# Reworking a Nanobody Interface, One Variant at a Time

The target is a DUF4219 domain-containing protein from rosids, and the binder is a nanobody.

Target sequence: MGKRSLPFHYPLLTKDNYDSWSICVKAILGSQGAWEIVSSGYEVPEDEMNLNQGQKDALEKNQKKDQHAISIIHQCLNDLTFEYVANTTTSKEAWDILGKSFKGVEKVKKIRVQTLISEFEAL

Starting nanobody, the first running best, numbered sequentially along the chain: QVQLAESGGGLVQPGGSLRLSCSASGGRSTIYLMGWYRQAPGKQRELVASINLVIEGVTNYADSVKGRFTISRDNVEKRVYLEMNNLKPEDTAVYYCNAETVKGDYWGQGTQVTVSS

Predicted structure:
């Protein structure tokens, strides 16, 4: 039995599939109205005591939407990657870390393959 | 604000070994990449080795140290190690720990490694 329930087919992030993974996860988040809070974030006040009731209601709405978004992202990760992003404050931070971490890996792999092809052709 | 503390530098004979350690503390930013750079007098700072903290098994090495240096990490603490074997005089430099976060890069104060007879 796994640690998490997967009610839909969520793509799992690997070091090889970030580009396609991110397109799919963006679409899932967008279909649930949650992509904007991931891509743009929301204002996190330093002191909630100075907020009026309208501001408190808006903050709670954003926090709930953000929690929904990050729960979707977490379901698309293996346990090691989940543990590193679980300490993030917002879904935007988690998303940005994944992008920075995984885009570099795919780029290096593509360059290595092209180098091997070039060396073979020179034989 | 992430703070980095390096240790393990020193004087060693050619062919010898050293182990550098770097620990990260403080700050709320998630560190996704840690590594070591070095700078010899009169030269530019260069990457020695780096390790991805998010993706298991992803490391990078400068060509000049491949097969001699190994970077590793401690999963419990945000700490990385650089095992330096078969050291050569050209490895003499100040070694700096680096940590990358989405908010910026952080650097240690440096630890001197000297390889001399």
């Amino acid at each position: 039995m796994g640690k998490r329930s997967l009610p839909f087919h969520y793509p799992l992030l690997t070091k090889d599939n970030y580009d396609s993974w991110s397109i799919c996860v963006k679409a899932i988040l967008g279909s649930q109205g949650a992509w904007e809070i991931v891509s743009s974030g929301y204002e996190v006040p330093e002191d909630e005591m100075n907020l009026n009731q309208g501001q408190k209601d808006a903050l709670e709405k954003n926090q709930k939407k953000d929690q929904h978004a990050i729960s979707i992202i977490h379901q698309c990760l293996n346990d090691l990657t989940f543990e590193y992003v679980a300490n993030t404050t917002t879904s935007k931070e988690a998303w940005d870390i994944l992008g920075k971490s995984f885009k570099g890996v795919e780029k290096v792999k593509k360059i290595r393959v092209q180098t091997l092809i070039s060396e073979f052709e020179a034989l | 604000q992430v703070q980095l503390a390096e240790s393990g530098g020193g004087l060693v004979q050619p062919g010898g070994s050293l182990r550098l350690s770097c620990s990260a503390s403080g700050g709320r930013s998630t560190i996704y990449l840690m590594g070591w750079y070095r700078q010899a007098p009169g030269k530019q700072r260069e990457l020695v080795a780096s390790i991805n903290l998010v993706i298991e098994g992803v490391t990078n090495y400068a060509d000049s140290v491949k097969g001699r240096f190994t970077i590793s990490r401690d999963n419990v603490e945000k700490r990385v190690y650089l095992e330096m074997n078969n050291l050569k005089p050209e490895d003499t430099a100040v070694y700096y720990c680096n940590a990358e976060t989405v908010k910026g890069d952080y650097w240690g104060q440096g630890t001197q490694v000297t390889v001399s007879s």

Structures and outcomes alike are computed, not measured: each effect is read from a predicted structure and judged at its modelled interface.

## Arg28→Gln with Val58→Gln

Predicted affinity class for Arg28→Gln with Val58→Gln: unaltered, so the running best stays as it is. In CDR1, Arg28 only grazes the target's Glu93, and Gln28 finds no lasting partner. In CDR2, Val58 rests against target residues Lys15 and Val105, while Gln58 keeps only Val105. The pose also shifts, costing binder Val54 a backbone hydrogen bond to Thr81 and binder Ile55 its contact with Ser101. The contacts alone don't explain why these losses leave the prediction level.

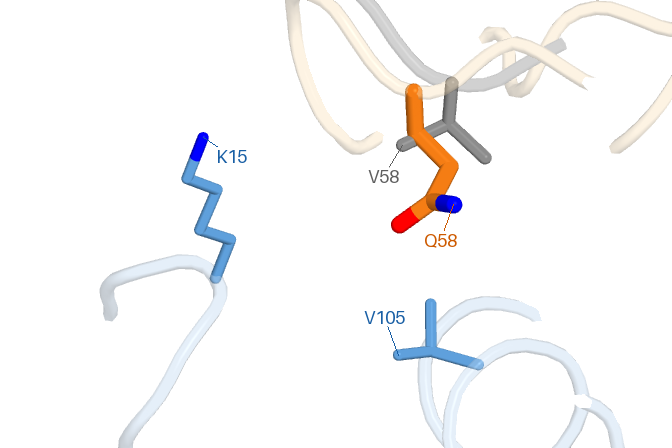
Close-up of Val58→Gln near target residues Lys15 and Val105, with the old side chain gray, the new one orange and the target's residues blue. Throughout, dashed lines are the polar contacts of just the one model drawn; the discussion ignores those that don't recur across predictions.

## Val102→Trp

Summary for Val102→Trp: a predicted setback, and Val102 stays. This CDR3 valine sits against the target's Asp96, Ile97 and Lys100. With tryptophan, the model cannot settle on a reliable placement, so no new contacts can be read. A plausible reason is size: the large indole may not fit where a compact valine does.

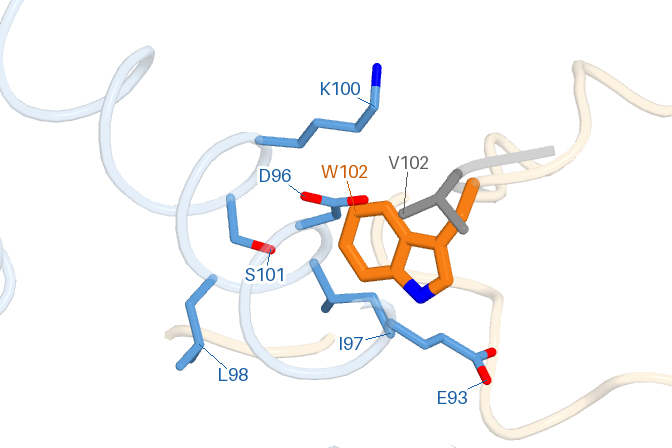
Close-up of Val102→Trp, laid onto the earlier design's pose, with target residues Glu93, Asp96, Ile97, Leu98, Lys100 and Ser101.

## Leu33→Glu

From what the model says, Leu33→Glu likely enhances binding, and Glu33 joins the running best. Neither the CDR1 leucine nor its acidic successor has a steady target contact. The pose shifts instead: binder Val54 gains Phe102 but loses its backbone hydrogen bond to Thr81, Ile55 leaves Ser101, and Glu56 leaves Leu80. Any benefit is presumably indirect, since the contacts show no direct cause.

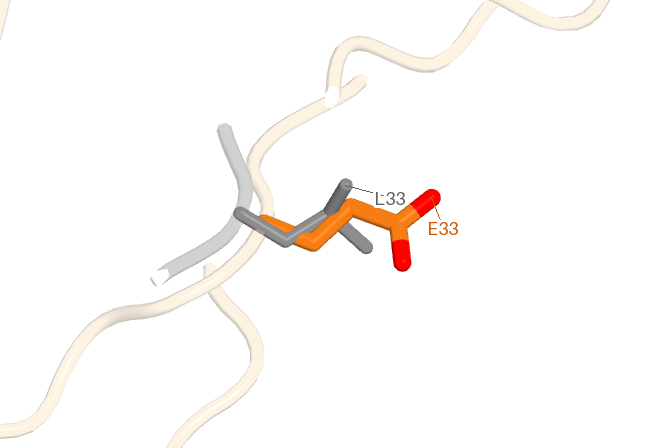
Close-up of Leu33→Glu, where no target residue is close enough to be drawn.

## Thr30→Ile with Ile55→Val

Predicted affinity class for Thr30→Ile with Ile55→Val: improved. Both replacements are carried forward. In CDR1, Thr30 lies against the target's Glu93, whereas Ile30 reaches Tyr84, Thr88 and Ile97. In CDR2, Ile55 touches Phe102 and Val105; Val55 touches both and adds Lys15 and Ser101. A greasier residue 30 probably suits Tyr84 and Ile97 better than a polar threonine beside an acid, but the pair is tested together, so neither replacement can claim the gain.

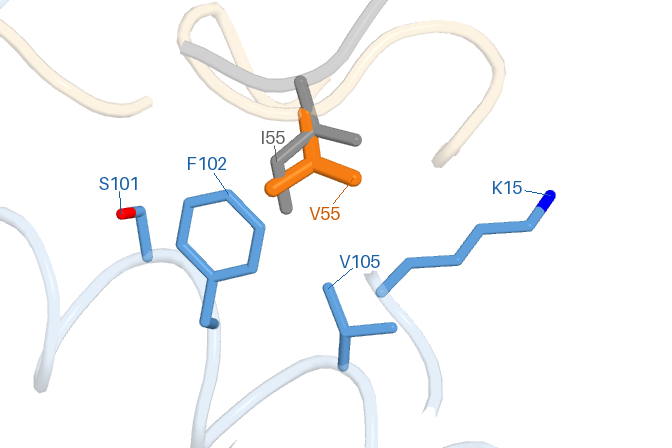
Close-up of Ile55→Val with target residues Lys15, Ser101, Phe102 and Val105.

## Ile31→Phe with Val55→Ile

Summary for Ile31→Phe with Val55→Ile: a neutral change, as predicted, and neither is kept. Residue 31, in CDR1, holds a hydrogen bond to the target's Tyr84 through its own backbone, and Phe31 preserves it. In CDR2, Ile55 retains Lys15, Phe102 and Val105 but gives up Ser101. The level result may reflect how conservative both swaps are: each residue stays hydrophobic.

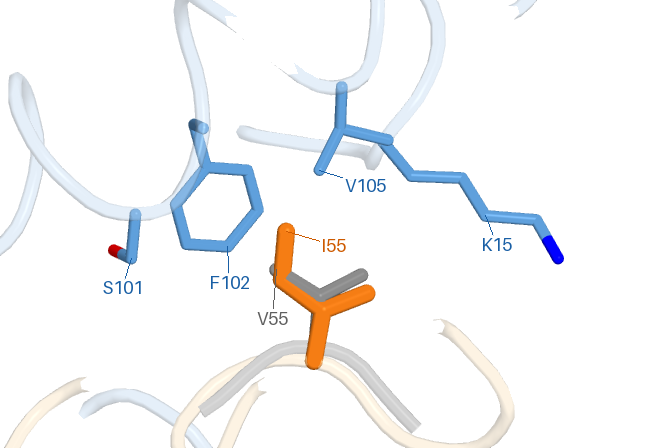
Close-up of Val55→Ile with target residues Lys15, Ser101, Phe102 and Val105.

## Val54→Leu with Val55→Ile

From what the model says, Val54→Leu with Val55→Ile likely diminishes binding, and by a large margin; both valines stay. The contacts do not foretell this. In CDR2, Leu54 keeps Val54's neighbors on the target, Tyr84, Ser101 and Phe102, and adds Ile97. Ile55 loses only Ser101, while binder Asn52 gains a hydrogen bond to Ser101 and binder Val102 gains Lys100. Perhaps the extra bulk is poorly accommodated. Val55→Ile is level when paired with Ile31→Phe, which hints at position 54 without proving it.

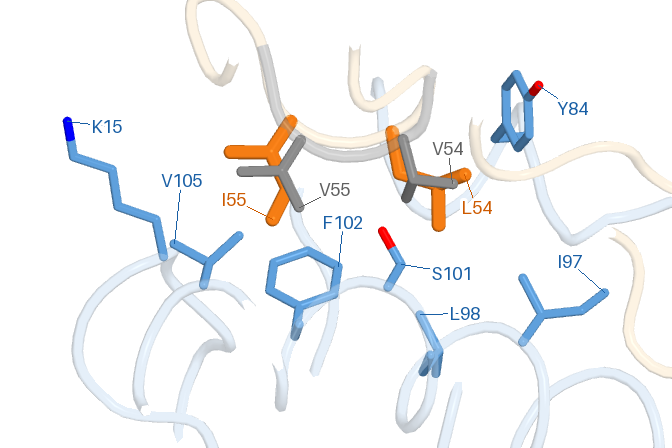
Close-up of Val54→Leu and Val55→Ile with target residues Lys15, Tyr84, Ile97, Leu98, Ser101, Phe102 and Val105.

## Glu56→Asp

Predicted affinity class for Glu56→Asp: unaltered, so Glu56 remains. This CDR2 side chain has little to lose: glutamate brushes the target's Leu80, and the shorter aspartate brushes Lys15 instead. Both are acidic, and a slight contact traded for another slight one fits a level prediction.

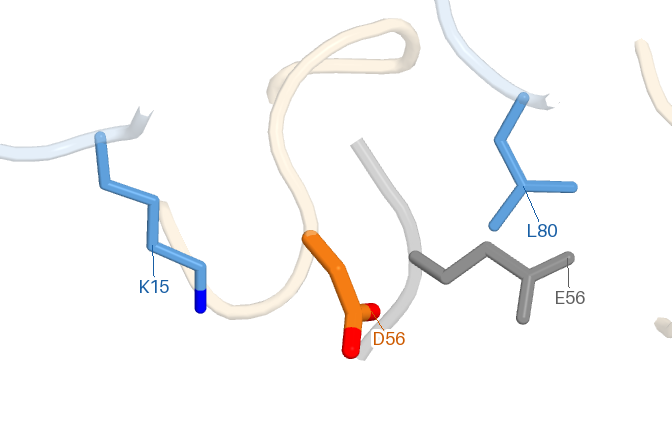
Close-up of Glu56→Asp with target residues Lys15 and Leu80.

## Ile31→Phe with Glu100→Lys

Summary for Ile31→Phe with Glu100→Lys: a predicted improvement, and both replacements enter the running best. Phe31 again keeps the backbone hydrogen bond to the target's Tyr84. In CDR3, residue 100 has no steady target contact either as glutamate or as lysine, although its charge reverses. The listed contacts therefore do not explain the gain, and it belongs to the pair.

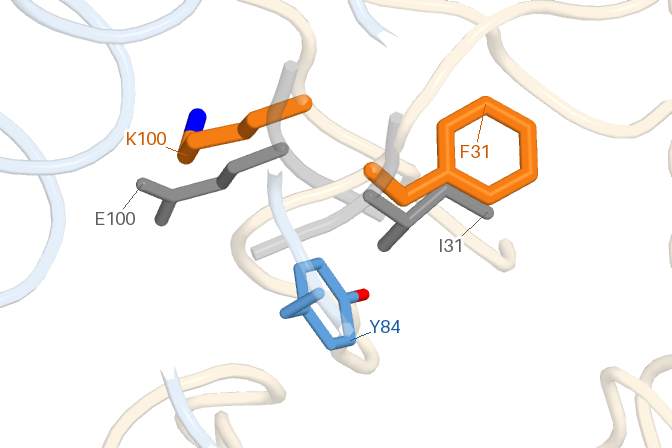
Close-up of Ile31→Phe and Glu100→Lys with target residue Tyr84.

## Tyr32→Phe with Leu53→Gly

From what the model says, Tyr32→Phe with Leu53→Gly likely diminishes binding, so Tyr32 and Leu53 stay. In CDR1, Phe32 keeps Tyr32's contact with the target's Lys100 and adds Ser101. In CDR2, Leu53 lies against Tyr84, which Gly53 merely skims. Nearby, binder Ile30 loses Tyr84 and Thr88, and Phe31 loses its backbone hydrogen bond to Tyr84; a new hydrogen bond from binder Asn75 to Tyr84 does not make up for this. Glycine's missing side chain is a likely contributor, though the two replacements are not separated.

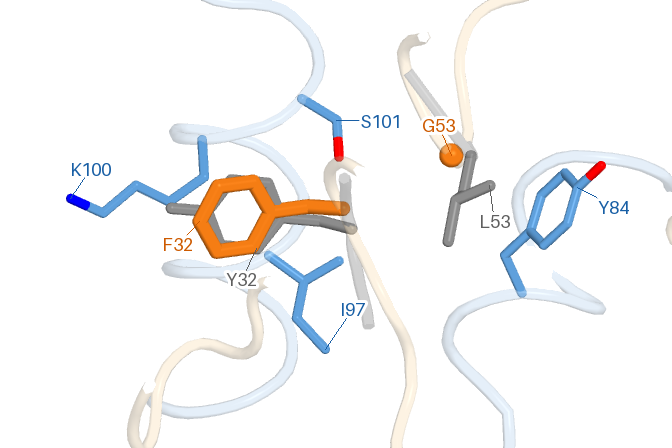
Close-up of Tyr32→Phe and Leu53→Gly with target residues Tyr84, Ile97, Lys100 and Ser101.

## Arg28→Asn with Asn52→Asp

Predicted affinity class for Arg28→Asn with Asn52→Asp: compromised. Neither is adopted. Residue 28 has no steady target contact before or after. In CDR2, the Asn52 side chain hydrogen-bonds to the backbone of the target's Ser101; Asp52 still hydrogen-bonds to Ser101, but no longer to its backbone, and also rests against it. Binder Val55 gains Val105. Aspartate's added negative charge may be unwelcome here, but the contacts do not settle it.

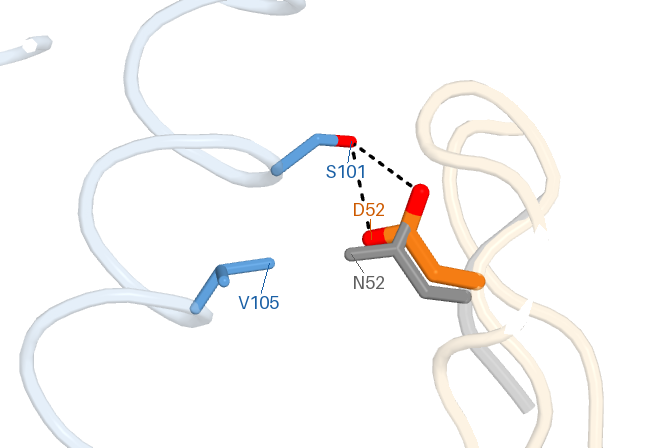
Close-up of Asn52→Asp with target residues Ser101 and Val105.

## Val54→Tyr with Val55→Trp

Summary for Val54→Tyr with Val55→Trp: a large predicted setback, and both valines stay. Before the change, Val54 touches the target's Tyr84, Ser101 and Phe102, and Val55 touches Lys15, Ser101 and Phe102. Afterward the model offers no trustworthy position for either aromatic side chain. Two large rings in place of two small residues probably crowd this part of CDR2.

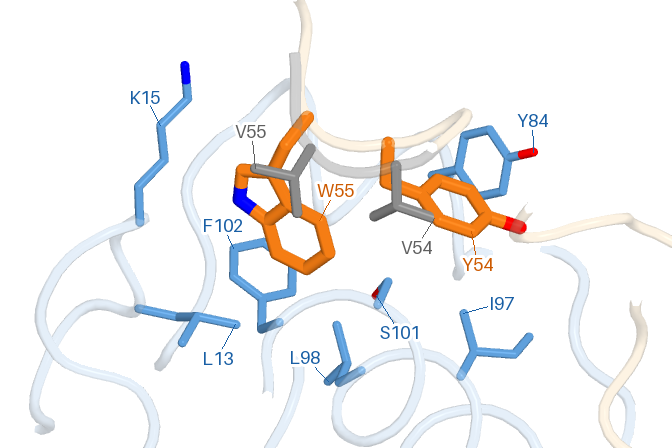
Close-up of Val54→Tyr and Val55→Trp, laid onto the earlier design's pose, with target residues Leu13, Lys15, Tyr84, Ile97, Leu98, Ser101 and Phe102.

## Asn52→His with Val58→Ile

From what the model says, Asn52→His with Val58→Ile likely diminishes binding, and the running best is unchanged. His52 loses Asn52's hydrogen bond to the backbone of the target's Ser101 and has only a glancing contact left. Ile58 rests against Val105, just as Val58 does. The lost hydrogen bond is the clearest visible cost, but the paired test cannot assign the blame.

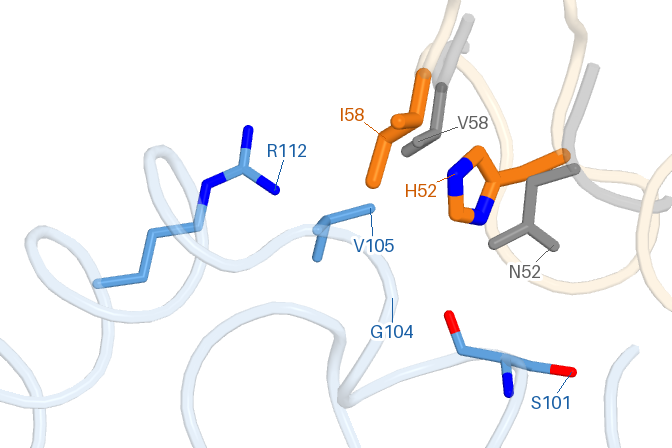
Close-up of Asn52→His and Val58→Ile with target residues Ser101, Gly104, Val105 and Arg112.

## Ile30→Tyr with Val102→Ile

Predicted affinity class for Ile30→Tyr with Val102→Ile: compromised, so Ile30 and Val102 remain. Yet contacts increase. Tyr30 keeps the target's Tyr84, Thr88 and Ile97, adds Asn87, and its side chain hydrogen-bonds to the backbones of Asn87 and Thr88. Ile102 keeps Asp96 and Ile97 and adds Glu93. The contacts do not explain the result, a useful reminder that more of them need not mean a better predicted interface.

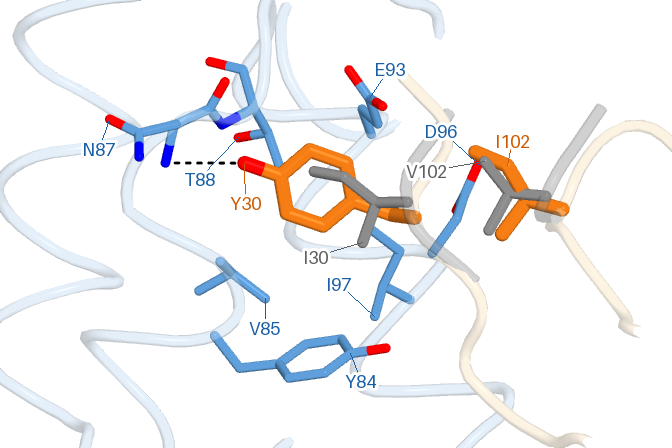
Close-up of Ile30→Tyr and Val102→Ile with target residues Tyr84, Val85, Asn87, Thr88, Glu93, Asp96 and Ile97.

## Val55→Ala

Summary for Val55→Ala: a neutral change, as predicted, and Val55 is retained. Valine touches the target's Lys15, Ser101 and Phe102; the smaller alanine reaches only Phe102. Keeping a small hydrophobic group against that aromatic ring may be enough here, with the other two contacts adding little.

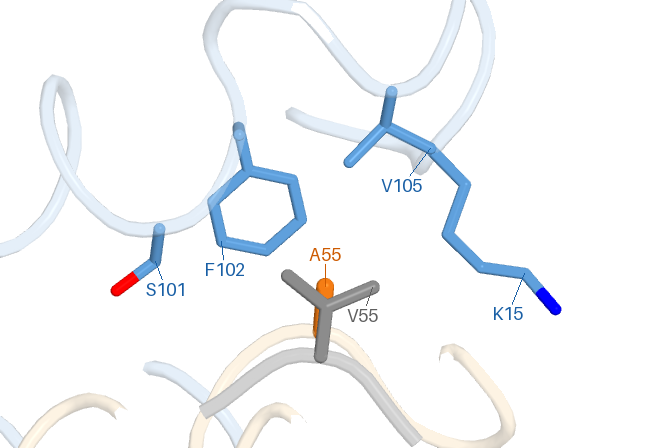
Close-up of Val55→Ala with target residues Lys15, Ser101, Phe102 and Val105.

## Tyr32→Leu

From what the model says, Tyr32→Leu likely diminishes binding, with a large predicted loss, so Tyr32 stays. Leu32 still lies against the target's Lys100 and even gains Ile97, so contact partners alone do not explain the drop. What disappears is the aromatic ring with its polar hydroxyl, and an aromatic face can suit a positively charged lysine better than an aliphatic chain does.

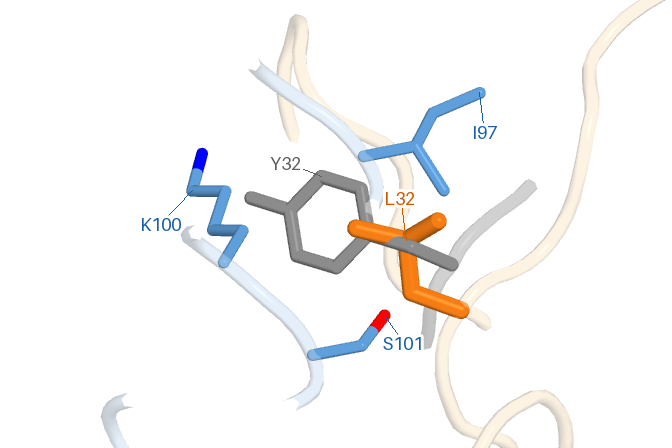
Close-up of Tyr32→Leu with target residues Ile97, Lys100 and Ser101.

## Phe31→Trp with Val54→Glu

Predicted affinity class for Phe31→Trp with Val54→Glu: compromised, and severely. Neither is kept. Phe31 supplies the backbone hydrogen bond to the target's Tyr84, and Val54 nestles against Tyr84, Ser101 and Phe102. In the variant, neither new residue has a dependable modelled position. Placing a charged glutamate beside Tyr84 and Phe102 is a likely problem, though the larger Trp31 may share in it.

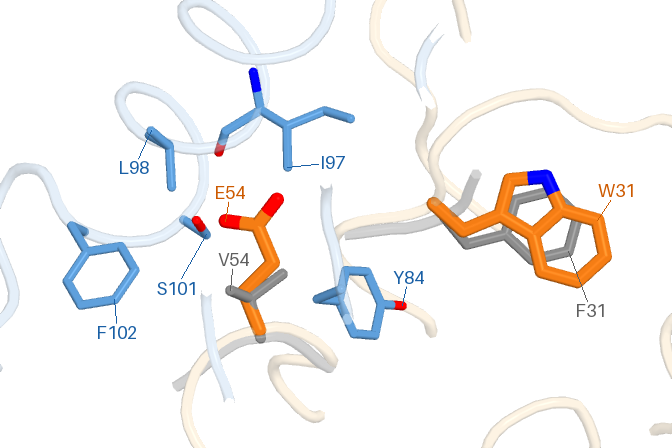
Close-up of Phe31→Trp and Val54→Glu, laid onto the earlier design's pose, with target residues Tyr84, Ile97, Leu98, Ser101 and Phe102.

## Val54→Tyr with Glu56→Gly

Summary for Val54→Tyr with Glu56→Gly: a large predicted setback, and the running best holds. Val54 has the same three target neighbors as before, and Glu56 now contributes a backbone hydrogen bond to the target's Lys15. The model places neither Tyr54 nor Gly56 with confidence. Tyrosine's bulk is a reasonable suspect, while glycine's flexibility could also disturb the loop.

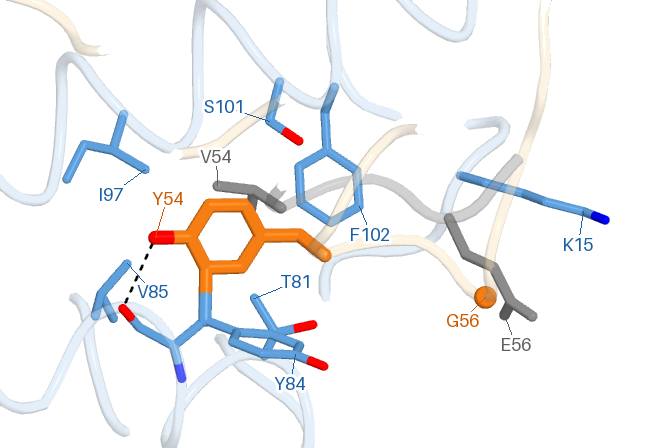
Close-up of Val54→Tyr and Glu56→Gly with target residues Lys15, Thr81, Tyr84, Val85, Ile97, Ser101 and Phe102.

## Val54→Lys with Val102→Ile

From what the model says, Val54→Lys with Val102→Ile likely diminishes binding, again by a large margin, and both valines stay. Val54 starts against the target's Tyr84, Ser101 and Phe102, and Val102 against Asp96 and Ile97; neither replacement gets a reliable placement. A long, charged lysine is probably a poor substitute for a compact hydrophobic residue at position 54.

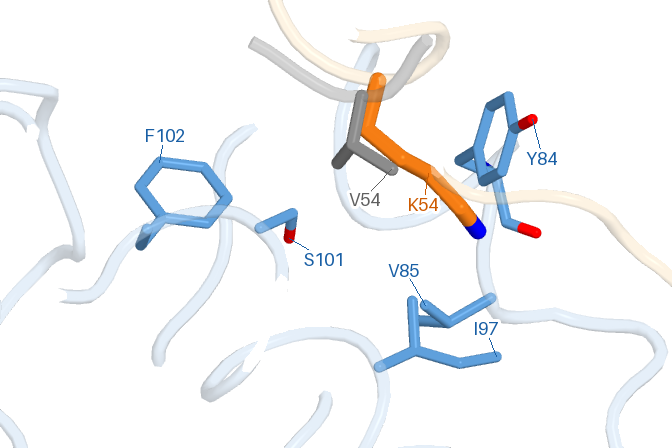
Close-up of Val54→Lys, laid onto the earlier design's pose, with target residues Tyr84, Val85, Ile97, Ser101 and Phe102.

## The Final Design

The overall best carries Thr30→Ile, Ile31→Phe, Leu33→Glu, Ile55→Val and Glu100→Lys. Its predicted gain over the starting nanobody is large, and its modelled interface is confident.

Final nanobody: QVQLAESGGGLVQPGGSLRLSCSASGGRSIFYEMGWYRQAPGKQRELVASINLVVEGVTNYADSVKGRFTISRDNVEKRVYLEMNNLKPEDTAVYYCNAKTVKGDYWGQGTQVTVSS

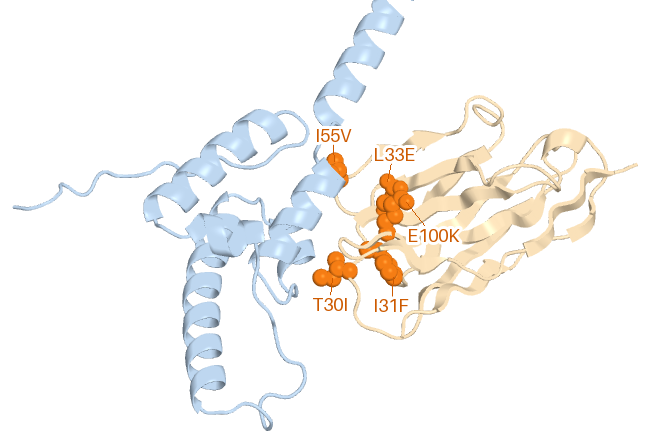
The whole final complex, with the target pale blue, the binder pale orange and the side chains that differ from the start shown as orange spheres.

## What This Target Wants from a Binder

The predictions favor a compact, hydrophobic CDR2 surface against the target's Tyr84, Ser101 and Phe102. Val54 is its most sensitive point: leucine, tyrosine, glutamate and lysine all coincide with large losses, though always alongside a second replacement. Position 55 is more forgiving. Alanine is level there, and so is isoleucine when paired with Ile31→Phe; tryptophan appears only in a poor pair.

At position 32, tyrosine is favored beside Lys100, and leucine is clearly disfavored. Asn52 is worth keeping for its side-chain hydrogen bond to the backbone of Ser101, and Leu53 for its contact with Tyr84, though the evidence for both comes from paired changes. At position 102, valine suits Asp96 and Ile97; tryptophan is disfavored alone, and isoleucine appears only in losing pairs.

Ile30 and Phe31 belong to favorable pairs, with Ile30 meeting Tyr84, Thr88 and Ile97 and Phe31 keeping a backbone hydrogen bond to Tyr84. Glu33 helps by itself without touching the target, while Lys100 of the binder shares its credit with Phe31. The predictions advise against bulk or charge at position 54, and against judging a replacement by its number of contacts.